# Designing an antibody Fv against a Nitrospirota DNA methylase

The target is a DNA methylase from a Nitrospirota bacterium, or possibly just one domain of it.

Target sequence: MTDAERLLWLKICRKQLKGYQFYRQKIIGNYIADFYCPKAKLIIELDGGQHYSGERKWKDRVRDEYMRSMGIKVLRFSDKEIFRNLRGIIEEIWSYLYL

The site is mostly helical. It combines Leu7, Leu10 and Lys11, near the N-terminus, with a stretch running from Phe83 to Ser95, in which Asn85 lies in a loop.

Starting Fv: VH: EVKLHQSGAELVNPGASVKISCKAPGYTFTKFNMEWVKQRPGHGLEWIGEIFPGKGTTNYNEKFKDKATFTADTSSNTAYMQLSSLTSDDSAVYYCAKFSDDYWGQGTTVTVSS VL: DIELTQSPSSMYASLGERVTITCKASQDIILSLNWFQQKPGKSPKTLIYHASKLEDGVPSRFSGSGSGQDYSLIISSLEFEDMGIYYCLQDDDTPLTFGGGTKLELK

Predicted starting complex, target first:
Amino acid sequence: MTDAERLLWLKICRKQLKGYQFYRQKIIGNYIADFYCPKAKLIIELDGGQHYSGERKWKDRVRDEYMRSMGIKVLRFSDKEIFRNLRGIIEEIWSYLYL
Amino acid sequence: EVKLHQSGAELVNPGASVKISCKAPGYTFTKFNMEWVKQRPGHGLEWIGEIFPGKGTTNYNEKFKDKATFTADTSSNTAYMQLSSLTSDDSAVYYCAKFSDDYWGQGTTVTVSS
Amino acid sequence: DIELTQSPSSMYASLGERVTITCKASQDIILSLNWFQQKPGKSPKTLIYHASKLEDGVPSRFSGSGSGQDYSLIISSLEFEDMGIYYCLQDDDTPLTFGGGTKLELK
């Protein structure tokens, strides 16, 4: 688990966000989600911000479409966004917990 | 040089209200909290609260929840703080800021006459 | 509320000296600690965010370290322009809180 993943987990674990339960490394179909909230049908994915290949981008789109077909919303953030904007990211995640 | 642009100094009577503006053109206004900070002469920095302009959510320091009101206009990238029922204790320099970057306003001096 | 105890409250140091300013939190703030510099008549300036990450344009003689409750700002070799007041701020939990400040003066 990366430093950014640890930092985000510390802010969402133990039902800290409006009593919603999040799980780490949750298996959904053939994929492993970084974070998943079942009650909100919300996946949160963190990327290292490294160079992307076209194949990796395509695989991410396929993965996200599979999740959307199951009614699951996917939020994706870079590690840099976590370190510079954690409080704003928490506000964005929060907004999905009321929908 | 100054990345957040605040409205000018205010000289006001006790009991009045003032509204301080903070224009934030240099970043995605709706994705970051805007922080408000008070500094009195000889005192340090005191957090008043924040607004998340993307959703209009506010968090107030309990000390200021009956003193300060935050709003934001996302069409003009401008945050506002209204201070009400002013007393001499409200005389200070007020800053808008985004702490994790070098985004600070130039400060707005509010002077409440006695 | 999370209290930040900043030490020392003031100090004198010589050019070229290594300066260390400390900030102790009343609880674990998980690297959510920022450092600011304020010169007389000026707005604060962000130096360090997330305990150790240097803000763009800040000289490399500034560094931050620490974890848990204990954090430090280090100036490796003091320069004349480094005079001013330094503040720590925690942004782990609301209300956000500042340390009391450290006034740094040259001998």

Antibody residues are labelled VH or VL, and unlabelled residues belong to the target. Numbering runs sequentially along each chain and follows no antibody scheme. Each variant is built on the current lead, initially the starting Fv, and compared with it. All structures and outcomes here are computed predictions, and real binding may differ.

## 1. VH S100D / VL E55Q/D92E

VH Ser100 in CDR-H3 hydrogen-bonds with Arg84, and VL Glu55 in CDR-L2 forms a salt bridge to the same arginine. VL Asp92 in CDR-L3 holds Lys11 through a salt bridge and a backbone hydrogen bond.

With all three mutated, the variant ranks lower and is dropped. Its position on the target is too uncertain to read contacts from. Disturbing the charges around Arg84 may be costly, but no single mutation can be blamed.

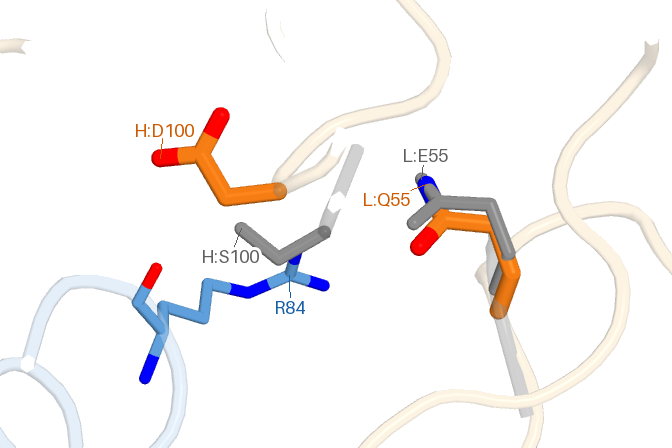
VH S100D and VL E55Q near Arg84, with the variant superimposed on the earlier pose and old side chains in gray, new ones in orange and target residues in blue. Throughout, dashed lines are the polar contacts of just the one model drawn; a bond that most other predictions lack is treated as absent in the text.

## 2. VH F32H

In CDR-H1, VH Phe32 rests against Asn85. Histidine keeps a flat ring here while adding polar atoms.

The modelled interaction gets stronger, and this variant becomes the current lead. VH His32 lies against Asn85 much as its predecessor did, so the contacts alone do not explain the gain. A polar ring may simply be a better neighbour for an amide.

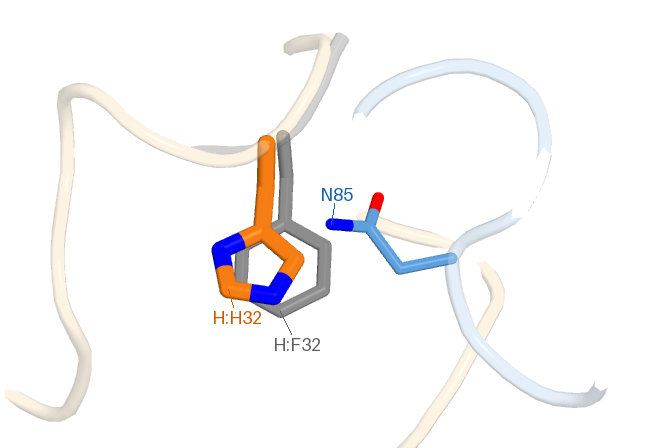
VH F32H beside Asn85.

## 3. VH E50Y/F52R/S100Y

In CDR-H2, VH Glu50 pairs with Arg87, and VH Phe52 covers Gly88 and Glu91. VH Ser100 touches Arg84 and hydrogen-bonds to its backbone.

This combination ranks lower and is not kept. The Fv shifts on the target: VH Tyr50 hydrogen-bonds to Glu91, VH Arg52 bonds to the Gly88 backbone and forms a salt bridge with Glu91, and VH Tyr100 leans on Arg84. Further hydrogen bonds appear elsewhere, but the salt bridge from VH position 50 to Arg87 is gone, as is the backbone bond from VL Asp92 to Lys11. The new polar contacts apparently do not make up for the disruption, whichever mutation causes it.

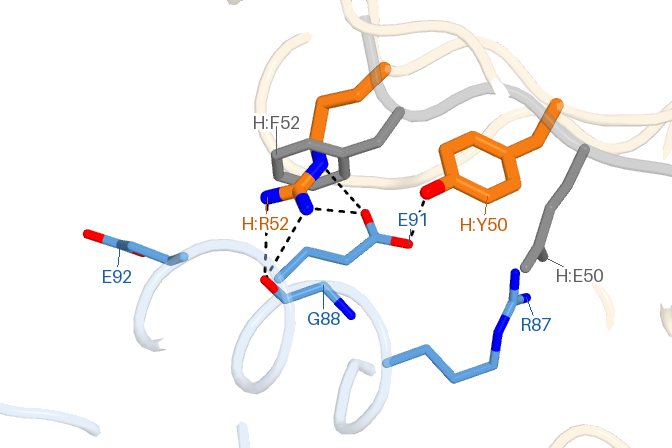
VH F52R and E50Y with Arg87, Gly88, Glu91 and Glu92.

## 4. VH G54K

VH Gly54 in CDR-H2 has no lasting contact with the target. Lysine adds a long, positively charged side chain.

The modelled interaction gets weaker, so glycine stays. VH Lys54 reaches Tyr96 with a hydrogen bond, while VH Ser100 loses its bond to the Arg84 backbone, VH Asp101 its packing on Arg84, and VL Ile30 its contact with Leu10. In this setting, a gain at the edge seems to come at the expense of the established interface.

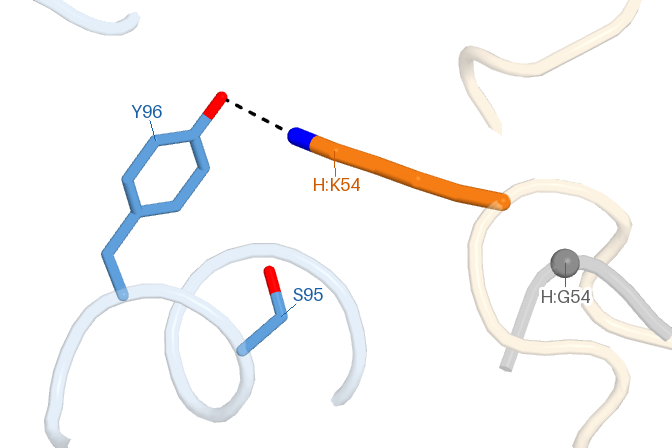
VH G54K near Ser95 and Tyr96.

## 5. VL D91N

VL Asp91 in CDR-L3 only grazes Arg87. Asparagine has nearly the same shape without the charge.

The variant ranks lower, leaving the current lead unchanged. VL Asn91 hydrogen-bonds to the Phe83 backbone, and the Fv moves, picking up contacts with Lys80 and Glu81. VH Asn33 now bonds to Asn85, but VH Lys31 and VH His32 let go of it, and VH Ser100 loses its bond to Arg84. The altered pose probably matters more than the missing charge itself.

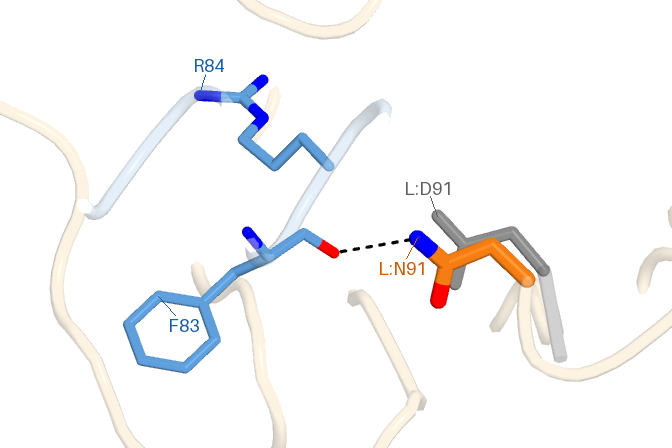
VL D91N near Phe83 and Arg84, with the previous binder superimposed on the new pose.

## 6. VL H50L

VL His50 in CDR-L2 sits against Leu7 and Phe83, and the mutation trades its ring for a branched aliphatic side chain.

Here the modelled interaction gets stronger, and the variant takes over as the current lead. VL Leu50 touches the same residues. Both are hydrophobic, so leucine likely suits them better than histidine, whose nitrogens are costly to bury without partners. VL Ser32 also gains a hydrogen bond to Lys11. The improvement comes even though VH Glu50 moves close to the like-charged Glu91 and VH Asp101 loses packing on Arg84.

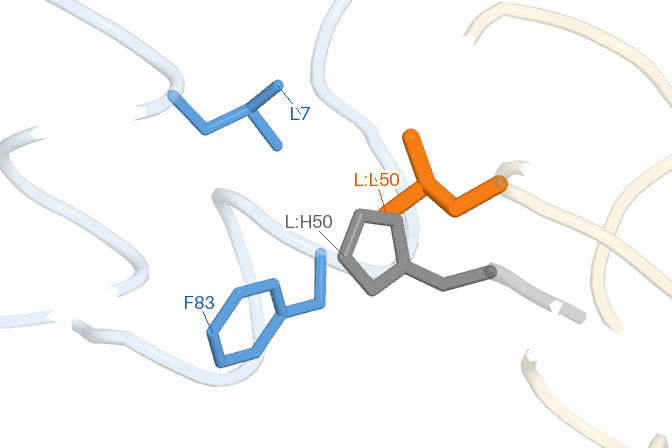
VL H50L against Leu7 and Phe83.

## 7. VH S100H

This variant changes only VH Ser100, which hydrogen-bonds to the Arg84 backbone.

It ranks lower and is set aside. VH His100 rests on Arg84 without that bond, and the losses spread: the salt bridge from VH Glu35 to Arg87, the contact of VH Phe52 with Gly88, and the hydrogen bond from VL Tyr49 to Arg84. A ring is probably too bulky here, which would also fit the result with tyrosine in variant 3.

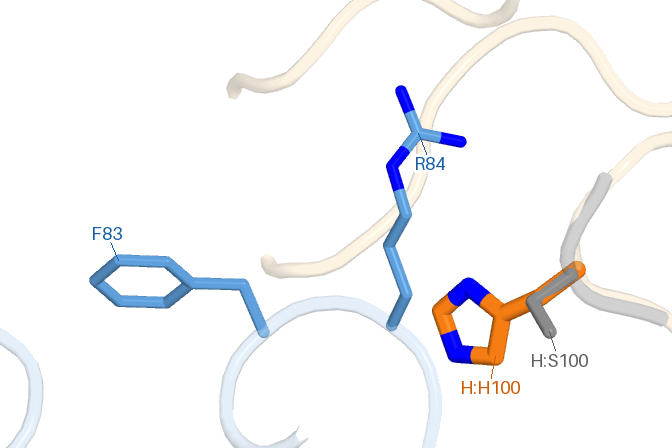
VH S100H near Phe83 and Arg84.

## 8. VH N33Y/K55F/S100A

VH Asn33 in CDR-H1 makes only glancing contact with Arg87, Gly88 and Glu91. VH Lys55 in CDR-H2 touches Ser95, and VH Ser100 bonds to the Arg84 backbone.

The triple variant ranks higher and becomes the current lead. VH Tyr33 lies across Arg87 and Glu91 and hydrogen-bonds to the latter. VH Phe55 spreads over Glu91, Glu92 and Ser95, while VH Ala100 tucks against Arg84. In addition, VH Thr57 packs against Glu91, and the close approach of VH Glu50 to Glu91 is relieved.

Arginine and glutamate have nonpolar stems on which rings can rest, so better coverage of this helix is a plausible reason, although the mutations share the credit. Serine's side-chain hydrogen bond is evidently dispensable in this combination.

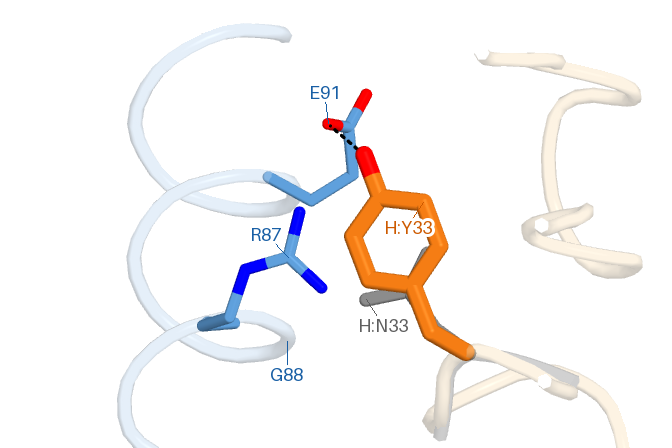
VH N33Y with Arg87, Gly88 and Glu91.

## 9. VL D93E

VL Asp93 in CDR-L3 makes no consistent contact with the target. Glutamate extends it by one carbon.

The ranking is essentially unchanged, and the mutation is not adopted. VL Glu93 finds no steady partner either, which probably explains why the extra length makes no difference.

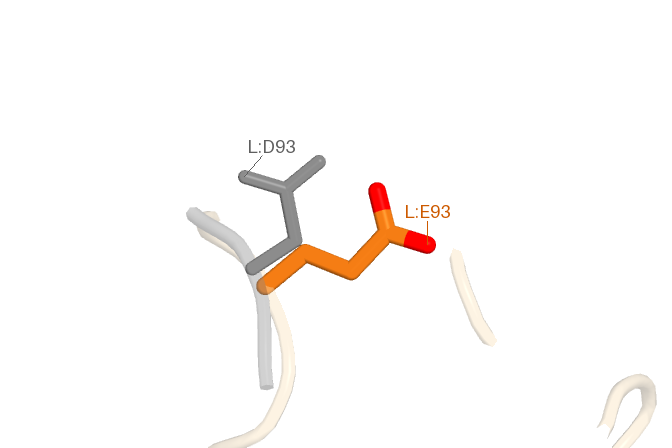
VL D93E, with no target residue near enough to be shown.

## 10. VL I30H/S32V/D92F

In CDR-L1, VL Ile30 touches Leu10 and VL Ser32 hydrogen-bonds to Lys11. VL Asp92 forms a salt bridge with that lysine.

The variant ranks about level with the current lead, which is retained. VL His30 still meets Leu10, VL Val32 just brushes Leu7, and VL Phe92 packs along Lys11 and bonds to it through the backbone. The VH chain gains contacts with Arg84, while VL Asp56 loses its salt bridge there and other VL contacts with Phe83 and Arg87 fall away. These changes may cancel out, suggesting that Lys11 can be held in more than one way.

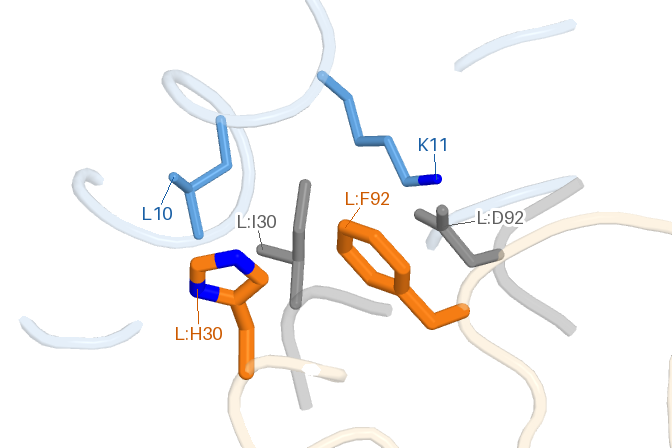
VL I30H and D92F beside Leu10 and Lys11.

## 11. VH E35P/F55Y / VL L96I

VH Glu35 in CDR-H1 forms a salt bridge with Arg87, and VL Leu96 in CDR-L3 packs against the same residue. VH Phe55 covers Glu91, Glu92 and Ser95.

The modelled interaction gets weaker, and the variant is discarded. VH Pro35 has no steady contact, and VL Ile96 hardly reaches Arg87. VH Tyr55 gains a hydrogen bond to Ser95 but leaves the glutamates. Reduced support for Arg87 is a likely cause, though the smaller footprint of the ring or backbone strain from proline could also contribute.

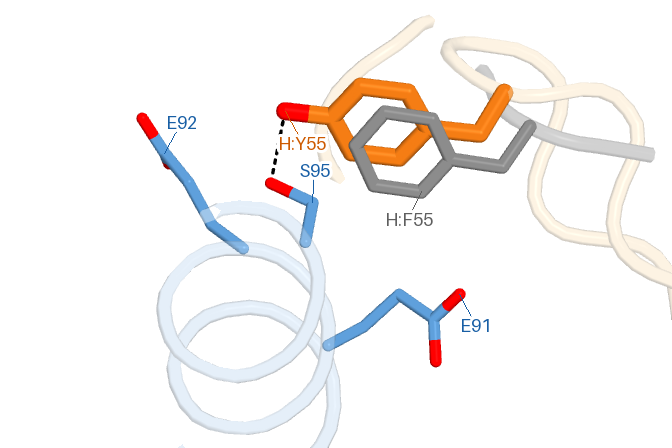
VH F55Y with Glu91, Glu92 and Ser95.

## 12. VH G54K

VH Gly54 still has no lasting target contact, but its neighbour is now VH Phe55.

In this background, lysine leaves the modelled interaction about as strong as before, and it is not carried forward. VH Lys54 forms a salt bridge with Glu92, while VH Phe55 slips off Glu91 and VL Ser32 loses its bond to Lys11. As in variant 4, the new contact seems to be paid for elsewhere, although both the partner and the net result differ.

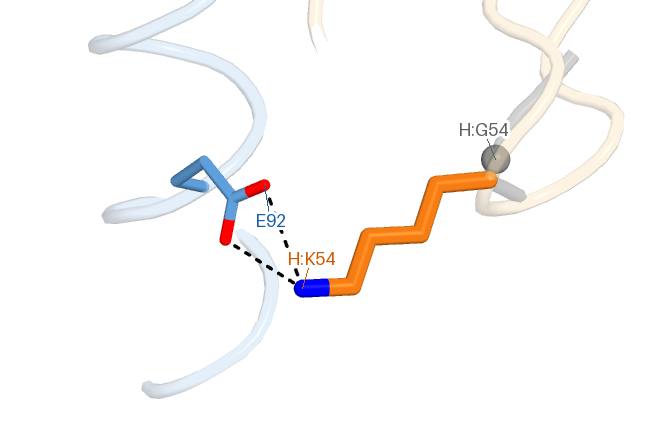
VH G54K beside Glu92.

## 13. VL D91N

In the current lead, VL Asp91 packs against Arg87.

Replacing it with asparagine makes no appreciable difference to the ranking, so aspartate stays. VL Asn91 keeps the contact, and Lys11 exchanges its hydrogen bond with VL Ser32 for one with the backbone of VL Asp92. The shift seen in variant 5 does not recur, perhaps because the mutations acquired since then steady the pose.

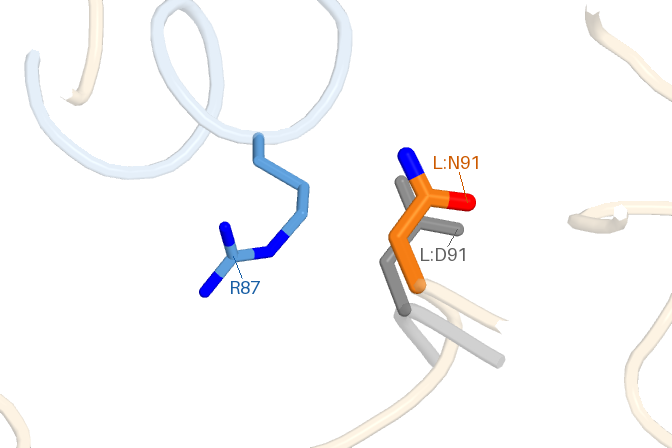
VL D91N beside Arg87.

## 14. VH F52Y

VH Phe52 lies over Gly88 and Glu91. Tyrosine adds a hydroxyl to the ring.

The two designs rank about equally, and the current lead stands. VH Tyr52 covers the same residues without a new hydrogen bond, and VL Ser32 loses its bond to Lys11. The ring probably does the work, since glycine leaves room for a flat group to approach the helix.

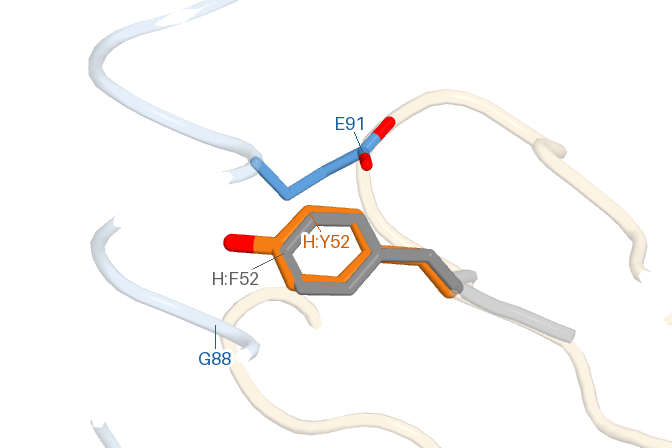
VH F52Y over Gly88 and Glu91.

## 15. VL Y49F

VL Tyr49, a framework residue, packs against Phe83 and Arg84 and hydrogen-bonds to the arginine. Phenylalanine lacks its hydroxyl.

The modelled interaction holds steady, and tyrosine is retained. VL Phe49 preserves the packing without the hydrogen bond. That bond appears to add little, possibly because Arg84 already has acidic partners.

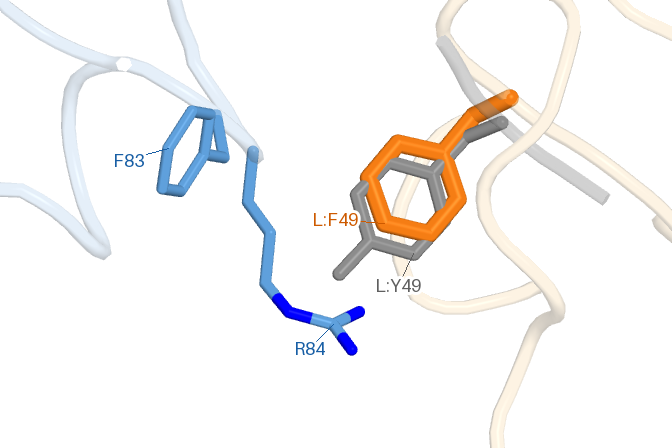
VL Y49F against Phe83 and Arg84.

## 16. VH T57H

VH Thr57 in CDR-H2 both packs against Glu91 and hydrogen-bonds to it.

With histidine here the variant ranks much the same, and the current lead is kept. VH His57 maintains the hydrogen bond but not the packing, and the bond from VL Ser32 to Lys11 is lost. Either side chain seems adequate as a donor to Glu91.

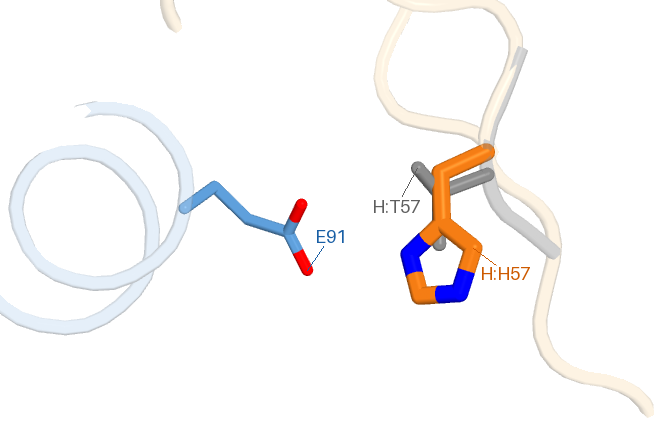
VH T57H beside Glu91.

## The final design

The best design is variant 8, which carries VH F32H/N33Y/K55F/S100A and VL H50L. It ranks far higher than the starting Fv, and its interface is predicted with moderate confidence.

Final Fv: VH: EVKLHQSGAELVNPGASVKISCKAPGYTFTKHYMEWVKQRPGHGLEWIGEIFPGFGTTNYNEKFKDKATFTADTSSNTAYMQLSSLTSDDSAVYYCAKFADDYWGQGTTVTVSS VL: DIELTQSPSSMYASLGERVTITCKASQDIILSLNWFQQKPGKSPKTLIYLASKLEDGVPSRFSGSGSGQDYSLIISSLEFEDMGIYYCLQDDDTPLTFGGGTKLELK

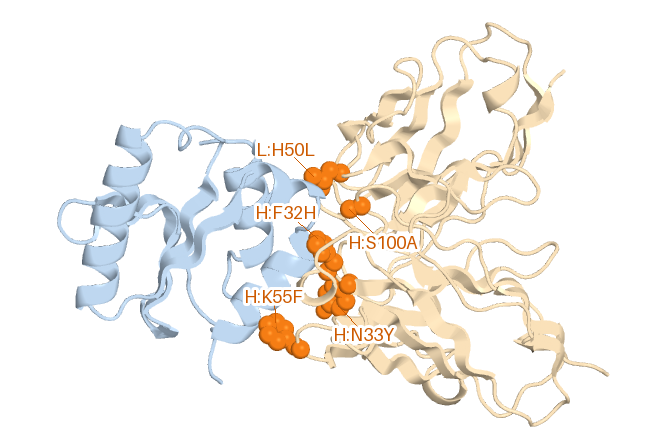
The whole final complex, with the target in pale blue, the binder in pale orange and side chains that differ from the start as orange spheres.

## What this target wants from a binder

The predictions favor an interface built around Arg84 and Arg87, each met by both acidic side chains and close packing. Arg84 pairs with VH Asp101, VL Glu55 and VL Asp56, with the ring of VL Tyr49 alongside. Arg87 pairs with VH Glu35 and VH Glu50 and rests against VH Tyr33 and VL Leu96.

Around these, the models favor an aliphatic residue at VL 50 for Leu7 and Phe83, and histidine at VH 32, which in the final model hydrogen-bonds to Asn85 as well as packing on it. Aromatic rings at VH 33, 52 and 55 suit the helix from Arg87 to Ser95, with a hydrogen-bond donor for Glu91 at VH 57. The contacts with Leu10 and Lys11 appear more adaptable.

The predictions favor keeping VH 100 small and uncharged, so avoid rings there. Be wary of removing the arginines' acidic partners, though the evidence comes from combined mutations. Finally, avoid adding a hydrogen bond or salt bridge at the cost of existing contacts, since such trades bring no predicted gain in binding here.